# Mutating a minibinder against POP5

The target is ribonuclease P/MRP protein subunit POP5 from Strongyloidea.

Target sequence: MVKFKSRYILVEIESVSESKLSLTPTTLFACIAEKVGEFHGDFGFAFVKSGLAVKVVDGDVALIRVESSSEKFVTTVLPFITTVAGFEVTMRSLFIGRSIRACEKFLIRYRRNELHSLLRHAETGIEKKTILKALNSVSGKLSE

Starting binder: QSSYVKAFLEAFDEFVDEAAEERRRAAEKRGNDDYYDGDGFAEFLRILRRIFRRAIRAIKAAQ

In silico complex, binder last:
Amino acid sequence: MVKFKSRYILVEIESVSESKLSLTPTTLFACIAEKVGEFHGDFGFAFVKSGLAVKVVDGDVALIRVESSSEKFVTTVLPFITTVAGFEVTMRSLFIGRSIRACEKFLIRYRRNELHSLLRHAETGIEKKTILKALNSVSGKLSE
Amino acid sequence: QSSYVKAFLEAFDEFVDEAAEERRRAAEKRGNDDYYDGDGFAEFLRILRRIFRRAIRAIKAAQ
């Protein structure tokens, strides 16, 4: 049965220091759960028990599944999480999607905008030949 | 924004989508319906990171 509705919170985690982040779903879950309990009391604790899952943590990106309508338990505490497992961090919600695929599409666009910013800040004129070579490098597996 | 920049960004989008679609097809053939639960997203992140780093490197090499 099934009327379980999920939402997926895409989170960016930035290290305050130059240290390489080494976070896991378990350590991130524990940190979020603690803050949710602090901010939201017994309602927060009930949410943590059944409505919160950290699906992936991979470097500076995390994917968090929440029960529908409970997104605010997580989004309200993220700005106040400044330390996770000894790492000083800043966290922010980038996007809340109805599916993991929606989060994937958002993240492609997010990274694309970063590339756009880099291309705009290039000091010299980037030659057509060089960009075409770069295009082949990015898509080379498909061409070869 | 020059036409070269637009073409580069479109190639980035297309390459990531194609690589991600290939992994989805492979998982479907194996009957792995749970692929997109978490392992699929982790694999997506690895693909995106690899392609993003190649794009960054290409841009910096052009300078």
């Amino acid at each position: 049965m099934v009327k379980f509705k999920s939402r997926y919170i895409l989170v960016e985690i930035e290290s305050v220091s130059e240290s390489k982040l080494s976070l896991t779903p378990t350590t991130l879950f524990a940190c979020i759960a603690e803050k949710v309990g602090e901010f939201h009391g017994d309602f927060g604790f009930a949410f943590v028990k059944s409505g919160l899952a950290v699906k992936v943590v991979d470097g500076d990106v995390a994917l968090i599944r929440v029960e529908s309508s409970s997104e605010k338990f997580v989004t309200t505490v993220l700005p106040f999480i400044t330390t996770v497992a000894g790492f000083e961090v800043t966290m922010r919600s980038l996007f809340i999607g109805r599916s993991i695929r929606a989060c994937e599409k958002f993240l492609i666009r997010y990274r694309r905008n970063e590339l756009h910013s880099l291309l705009r800040h290039a000091e010299t004129g980037i030659e057509k030949k060089t960009i075409l070579k770069a295009l082949n490098s990015v898509s080379g597996k498909l061409s070869e | 924004q020059s036409s070269y920049v637009k073409a580069f960004l479109e190639a980035f989008d297309e390459f990531v989508d194609e690589a991600a679609e290939e992994r989805r097809r492979a998982a479907e053939k194996r009957g792995n319906d749970d692929y997109y639960d978490g392992d699929g997203f982790a694999e997506f992140l690895r693909i995106l990171r690899r392609i993003f780093r190649r794009a960054i490197r290409a841009i910096k090499a052009a300078q």

All structures and binding effects here are computed predictions that experiments would have to confirm.

## Phe12→Leu + Asp17→Ile

This mutant, altered in the binder's first helix, ranks worse than the starting design. Phe12 lies against target Arg111, Arg112 and Leu115, whereas the smaller leucine only grazes the surface. Uncharged Ile17 cannot keep the aspartate's salt bridge to target Arg101. Either loss could matter, and the starting design remains the baseline.

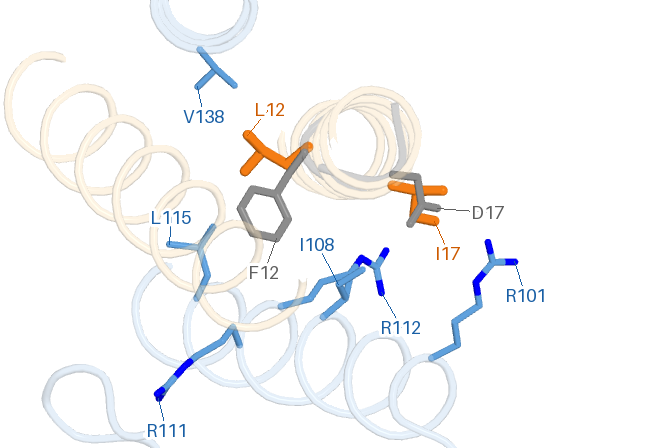
Phe12→Leu + Asp17→Ile near target Arg101, Arg111, Arg112 and Leu115, with old side chains gray, new ones orange and target residues blue. Throughout, dashed lines are the polar contacts of just the one model drawn; some don't hold up in repeat predictions, and the text doesn't count them.

## Asp13→Asn + Ala42→Arg

These mutations are predicted to boost binding, and both enter the baseline. In the first helix, Asn13 gives up a salt bridge to target Arg112. In the second, Arg42 keeps alanine's contact with target Val56 and reaches Asp58, which also pairs with binder Arg46. Positive charge beside that aspartate may outweigh the lost salt bridges, which include binder Asp17's.

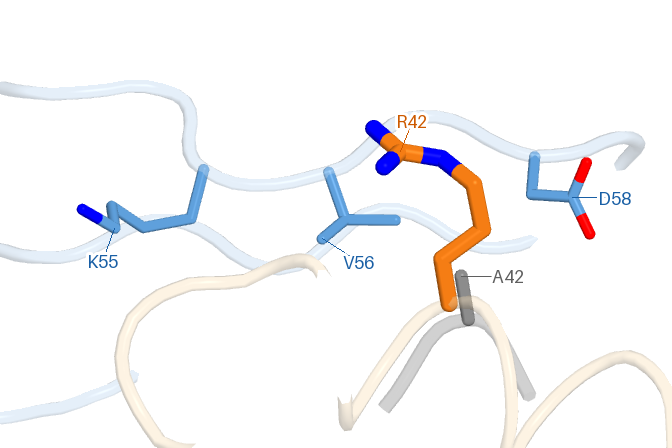
Ala42→Arg beside target Lys55, Val56 and Asp58.

## Phe12→Glu + Ala58→Val

The mutant ranks far worse than the baseline. Glu12 holds none of the ring's contacts, despite the target arginines nearby. Val58, in the second helix, loses alanine's contact with target Ala134, and the binder shifts. Opposite charge appears a poor substitute for nonpolar packing, though the bulkier valine may share the blame.

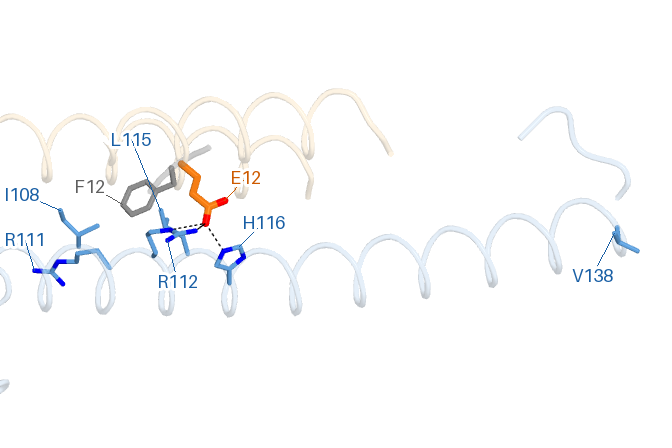
Phe12→Glu near target Arg111, Arg112 and Leu115.

## Asp17→Ile + Phe44→Lys

Predicted binding diminishes sharply. Asp17 only brushes target Ile108 in the baseline, while Phe44, in the second helix, covers target Glu104, Leu107 and Ile108. Putting a charge on this largely nonpolar patch is the likelier problem, but the mutant has no reliable modelled placement from which to read contacts.

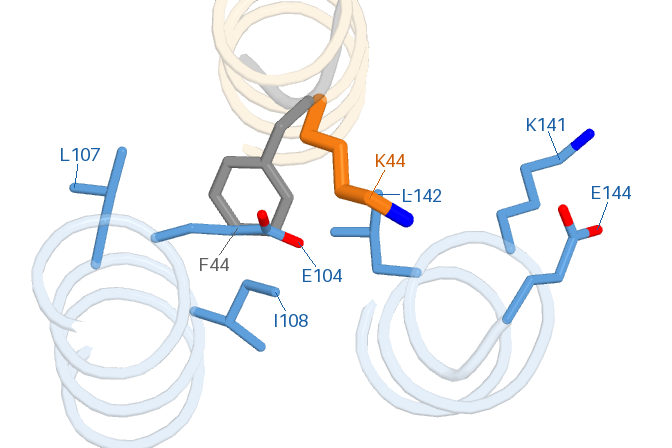
Phe44→Lys with target Glu104, Leu107 and Ile108.

## Gln1→Arg + Leu9→Pro

This pair ranks much worse. The binder's first residue makes only glancing contact either way. Leu9, in the first helix, rests on target Arg112, Leu115, His116 and Leu119, and proline loses the leucines. Proline also lacks the backbone NH used in helical hydrogen bonding, so it may distort the helix.

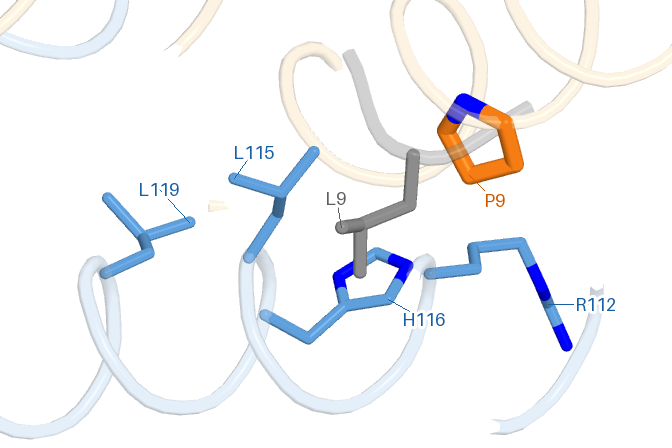
Leu9→Pro against target Arg112, Leu115, His116 and Leu119.

## Phe8→Ala + Arg54→Ile

A large drop in binding is predicted. The first helix's Phe8 spans target Leu119, Ala134, Leu135 and Val138, but alanine meets only Leu132 as the binder shifts. On the second helix, Ile54 trades arginine's contact with target Leu142 for Ala134 and Val138. That new packing probably cannot replace a large ring.

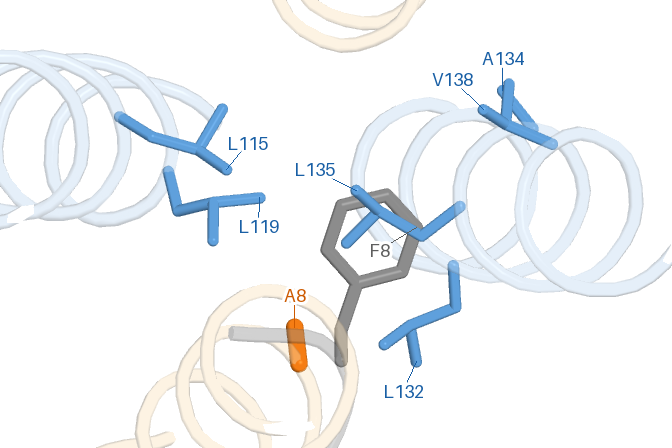
Phe8→Ala among target Leu119, Leu132, Leu135 and Val138.

## Tyr4→Glu + Ala62→Asn

Against the baseline, this mutant ranks far worse. Tyr4, early in the first helix, lies on target Lys128, Ile131 and Leu132, while glutamate scarcely reaches Leu132. At the end of the second helix, Asn62 moves from target Thr130 to Ile126 and Glu127. Both mutations add polarity near nonpolar target side chains, a plausible cost.

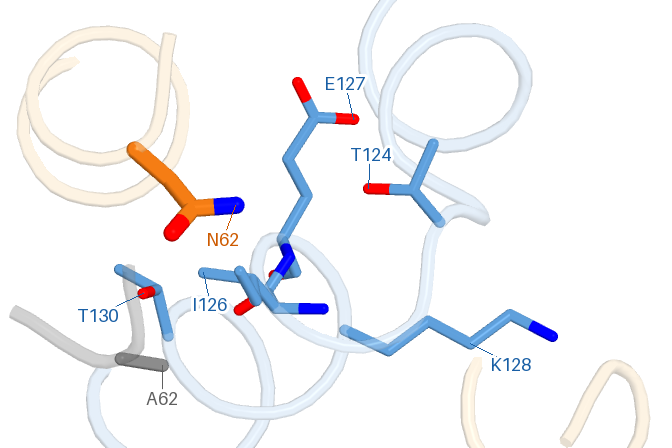
Ala62→Asn near target Ile126, Glu127 and Thr130, with the old binder overlaid on the new pose.

## Phe44→Leu + Ala58→Arg

Together these are predicted to diminish binding greatly. Leu44 retains target Glu104 and Ile108 but misses Leu107, and Arg58 finds no lasting partner in place of target Ala134. The binder shifts, pulling its Val5 and Leu9 off target Leu119. Too little bulk at 44, too much at 58, or both could be responsible.

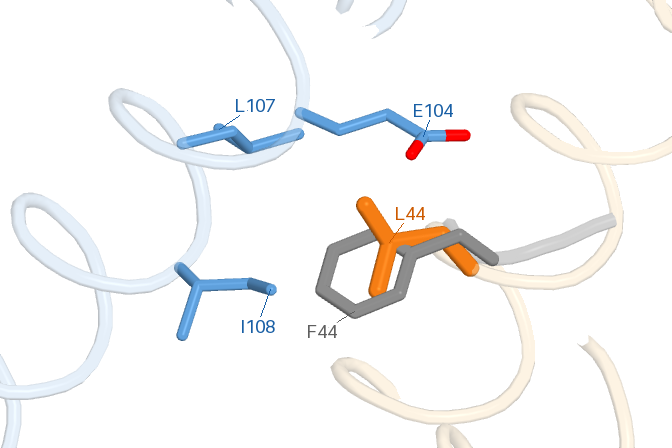
Phe44→Leu by target Glu104, Leu107 and Ile108, with the old binder overlaid on the new pose.

## Val5→Ile + Gly38→Glu

The mutant ranks better and becomes the baseline. Ile5, in the first helix, stays on target Leu119 but leaves Glu123. At the start of the second helix, Glu38 settles against target Lys55, which glycine hardly reaches. Complementary charge and glutamate's greater helix preference could help, as could the larger nonpolar isoleucine.

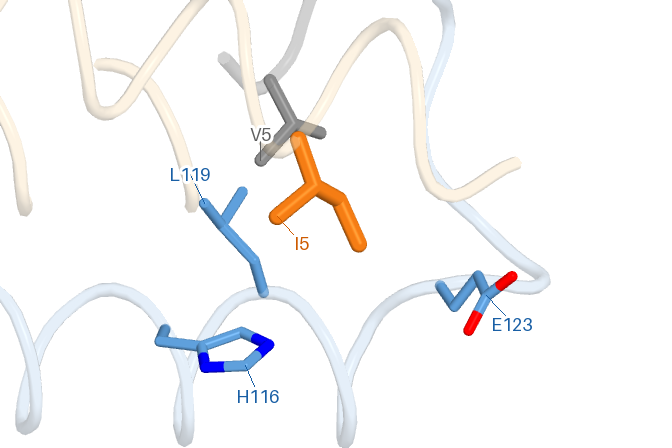
Val5→Ile near target His116, Leu119 and Glu123.

## Ala20→Leu + Asp37→Ser

Predicted binding gets a boost, so both mutations are carried forward. Leu20, in the first helix, just reaches target Ile108, where alanine has no steady contact. Residue 37, in the connecting loop, skims target Ile100 before and after. Binder Leu48 gains Ile108, while Phe12 loses target Arg111. These small changes do not clearly explain the gain.

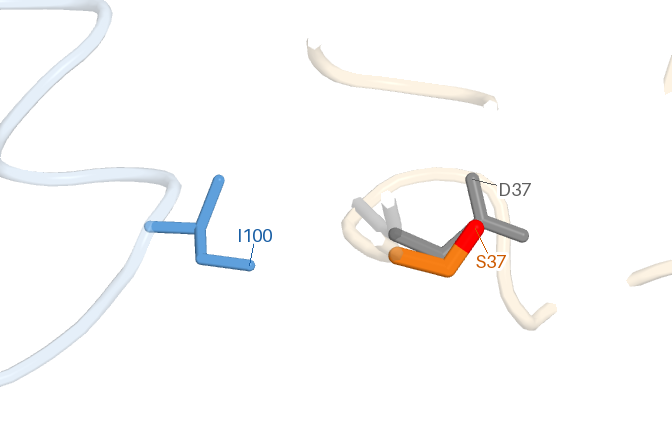
Asp37→Ser beside target Ile100.

## Gln1→Ser + Tyr36→Asp

The ranking is essentially unchanged, and the baseline stays. Neither Gln1 nor Ser1 engages the target. The loop's Tyr36 hydrogen-bonds to target Arg101 and rests against it and Glu104, whereas aspartate makes only light contact. Those tyrosine interactions seem dispensable.

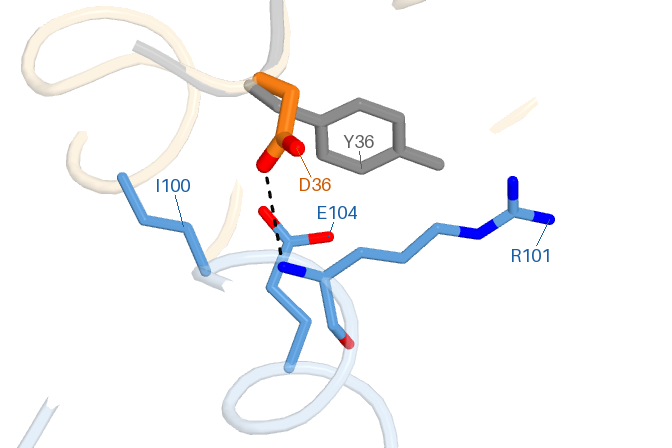
Tyr36→Asp near target Ile100, Arg101 and Glu104.

## Ser2→Glu + Lys60→Leu

Little change in binding is predicted, and neither mutation is kept. Near the binder's N-terminus, Glu2 brushes target Glu123, where serine has no steady partner. Position 60, in the second helix, stays clear of the target as lysine or leucine, so the added hydrophobicity has nothing there to cover.

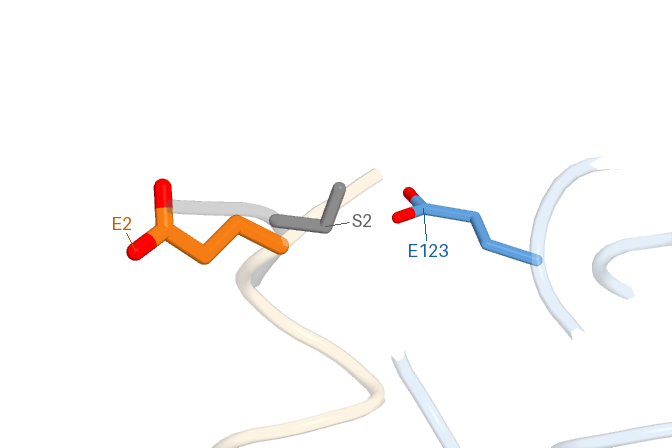
Ser2→Glu near target Glu123.

## Phe44→Leu + Leu45→Ile

These neighboring second-helix mutations rank far worse. Leu44 again misses target Leu107, while Ile45 preserves leucine's contacts with target Asp58 and Val61. The recurring gap suggests that position 44 needs the ring's reach, although β-branched isoleucine is also less suited to a helix.

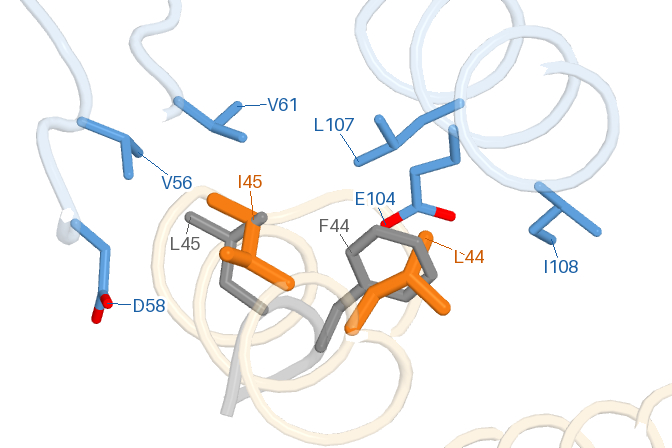
Phe44→Leu + Leu45→Ile against target Asp58, Val61, Leu107 and Ile108.

## Gln1→Lys + Tyr36→Leu

This mutant ranks about level with the baseline, which stands. Lys1 gains only faint contact with target Glu123 and Lys128. Leu36 drops the hydrogen bond to target Arg101 and most of tyrosine's packing. With both an acidic and a nonpolar replacement tolerated, this loop position looks permissive.

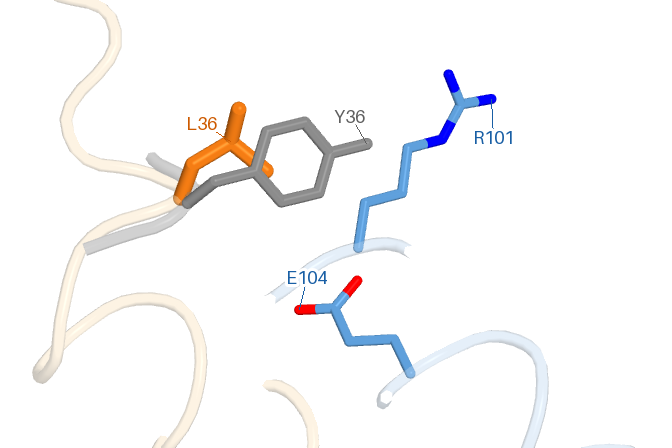
Tyr36→Leu beside target Arg101 and Glu104.

## Gln1→Phe + Ile56→Leu

Predicted binding holds about steady, so the baseline is retained. Phe1, like glutamine, finds no stable target partner. In the second helix, Leu56 sits on target Leu115 just as isoleucine does, suggesting that either aliphatic shape serves. Binder Asn13 loses a hydrogen bond to target Arg112 at no evident cost.

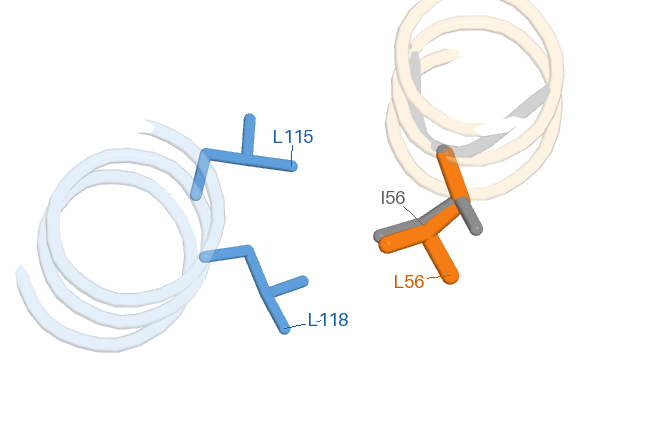
Ile56→Leu near target Leu115 and Leu118.

## Phe12→Ile + Arg46→Ile

The pair is predicted to diminish binding substantially. Ile12 keeps target Leu115 but loses Arg112, whose hydrogen bonds to binder Asn13 and the Leu9 backbone also vanish. Position 46, in the second helix, only grazes target Asp58 either way, though isoleucine removes a complementary charge. As with leucine and glutamate at 12, losing the ring is the likely cause.

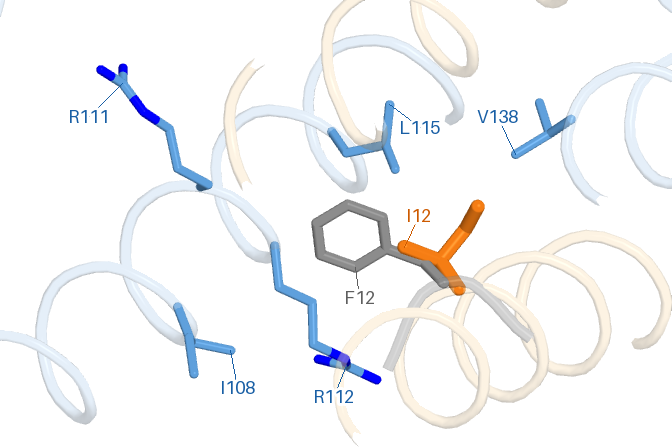
Phe12→Ile near target Arg111, Arg112 and Leu115.

## What POP5 wants from a binder

The best design carries Val5→Ile + Asp13→Asn + Ala20→Leu + Asp37→Ser + Gly38→Glu + Ala42→Arg. It ranks far better than the start and has a confidently predicted interface.

Final binder: QSSYIKAFLEAFNEFVDEALEERRRAAEKRGNDDYYSEDGFREFLRILRRIFRRAIRAIKAAQ

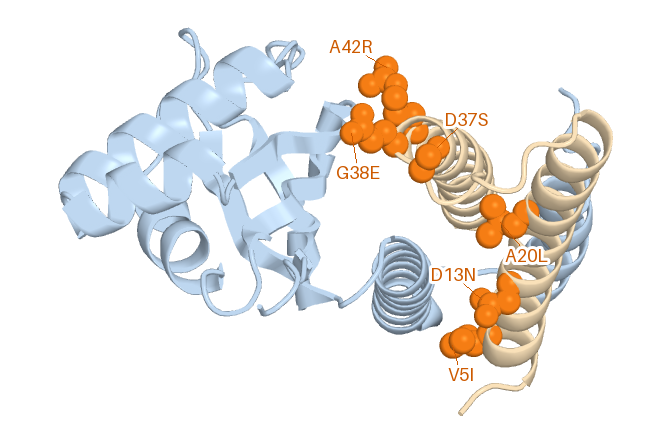
The final complex, with the target pale blue, the binder pale orange and the mutated side chains as orange spheres.

The predictions favor large hydrophobic side chains along the target's helices: binder Phe44 on Leu107 and Ile108, Phe12 on Arg112 and Leu115, Leu9 on Leu115 and Leu119, Phe8 on Leu119 and Leu135, and Tyr4 on Ile126 and Lys128. Every mutant replacing one of these ranks worse, although mutations always come in pairs, leaving individual credit uncertain. Binder Phe41, Leu48 and Phe52 extend this surface but go untested.

Around that core, the predictions favor complementary charge, with binder Glu38 forming a salt bridge to target Lys55 and Arg49 pairing with target Asp58 and Asp60. Binder positions 5 and 56 suit aliphatic residues, while 1, 2, 36 and 60 appear tolerant. The changes to avoid are shrinking or charging the core aromatics, placing proline in the first helix and, more tentatively, enlarging binder Ala58 or Ala62.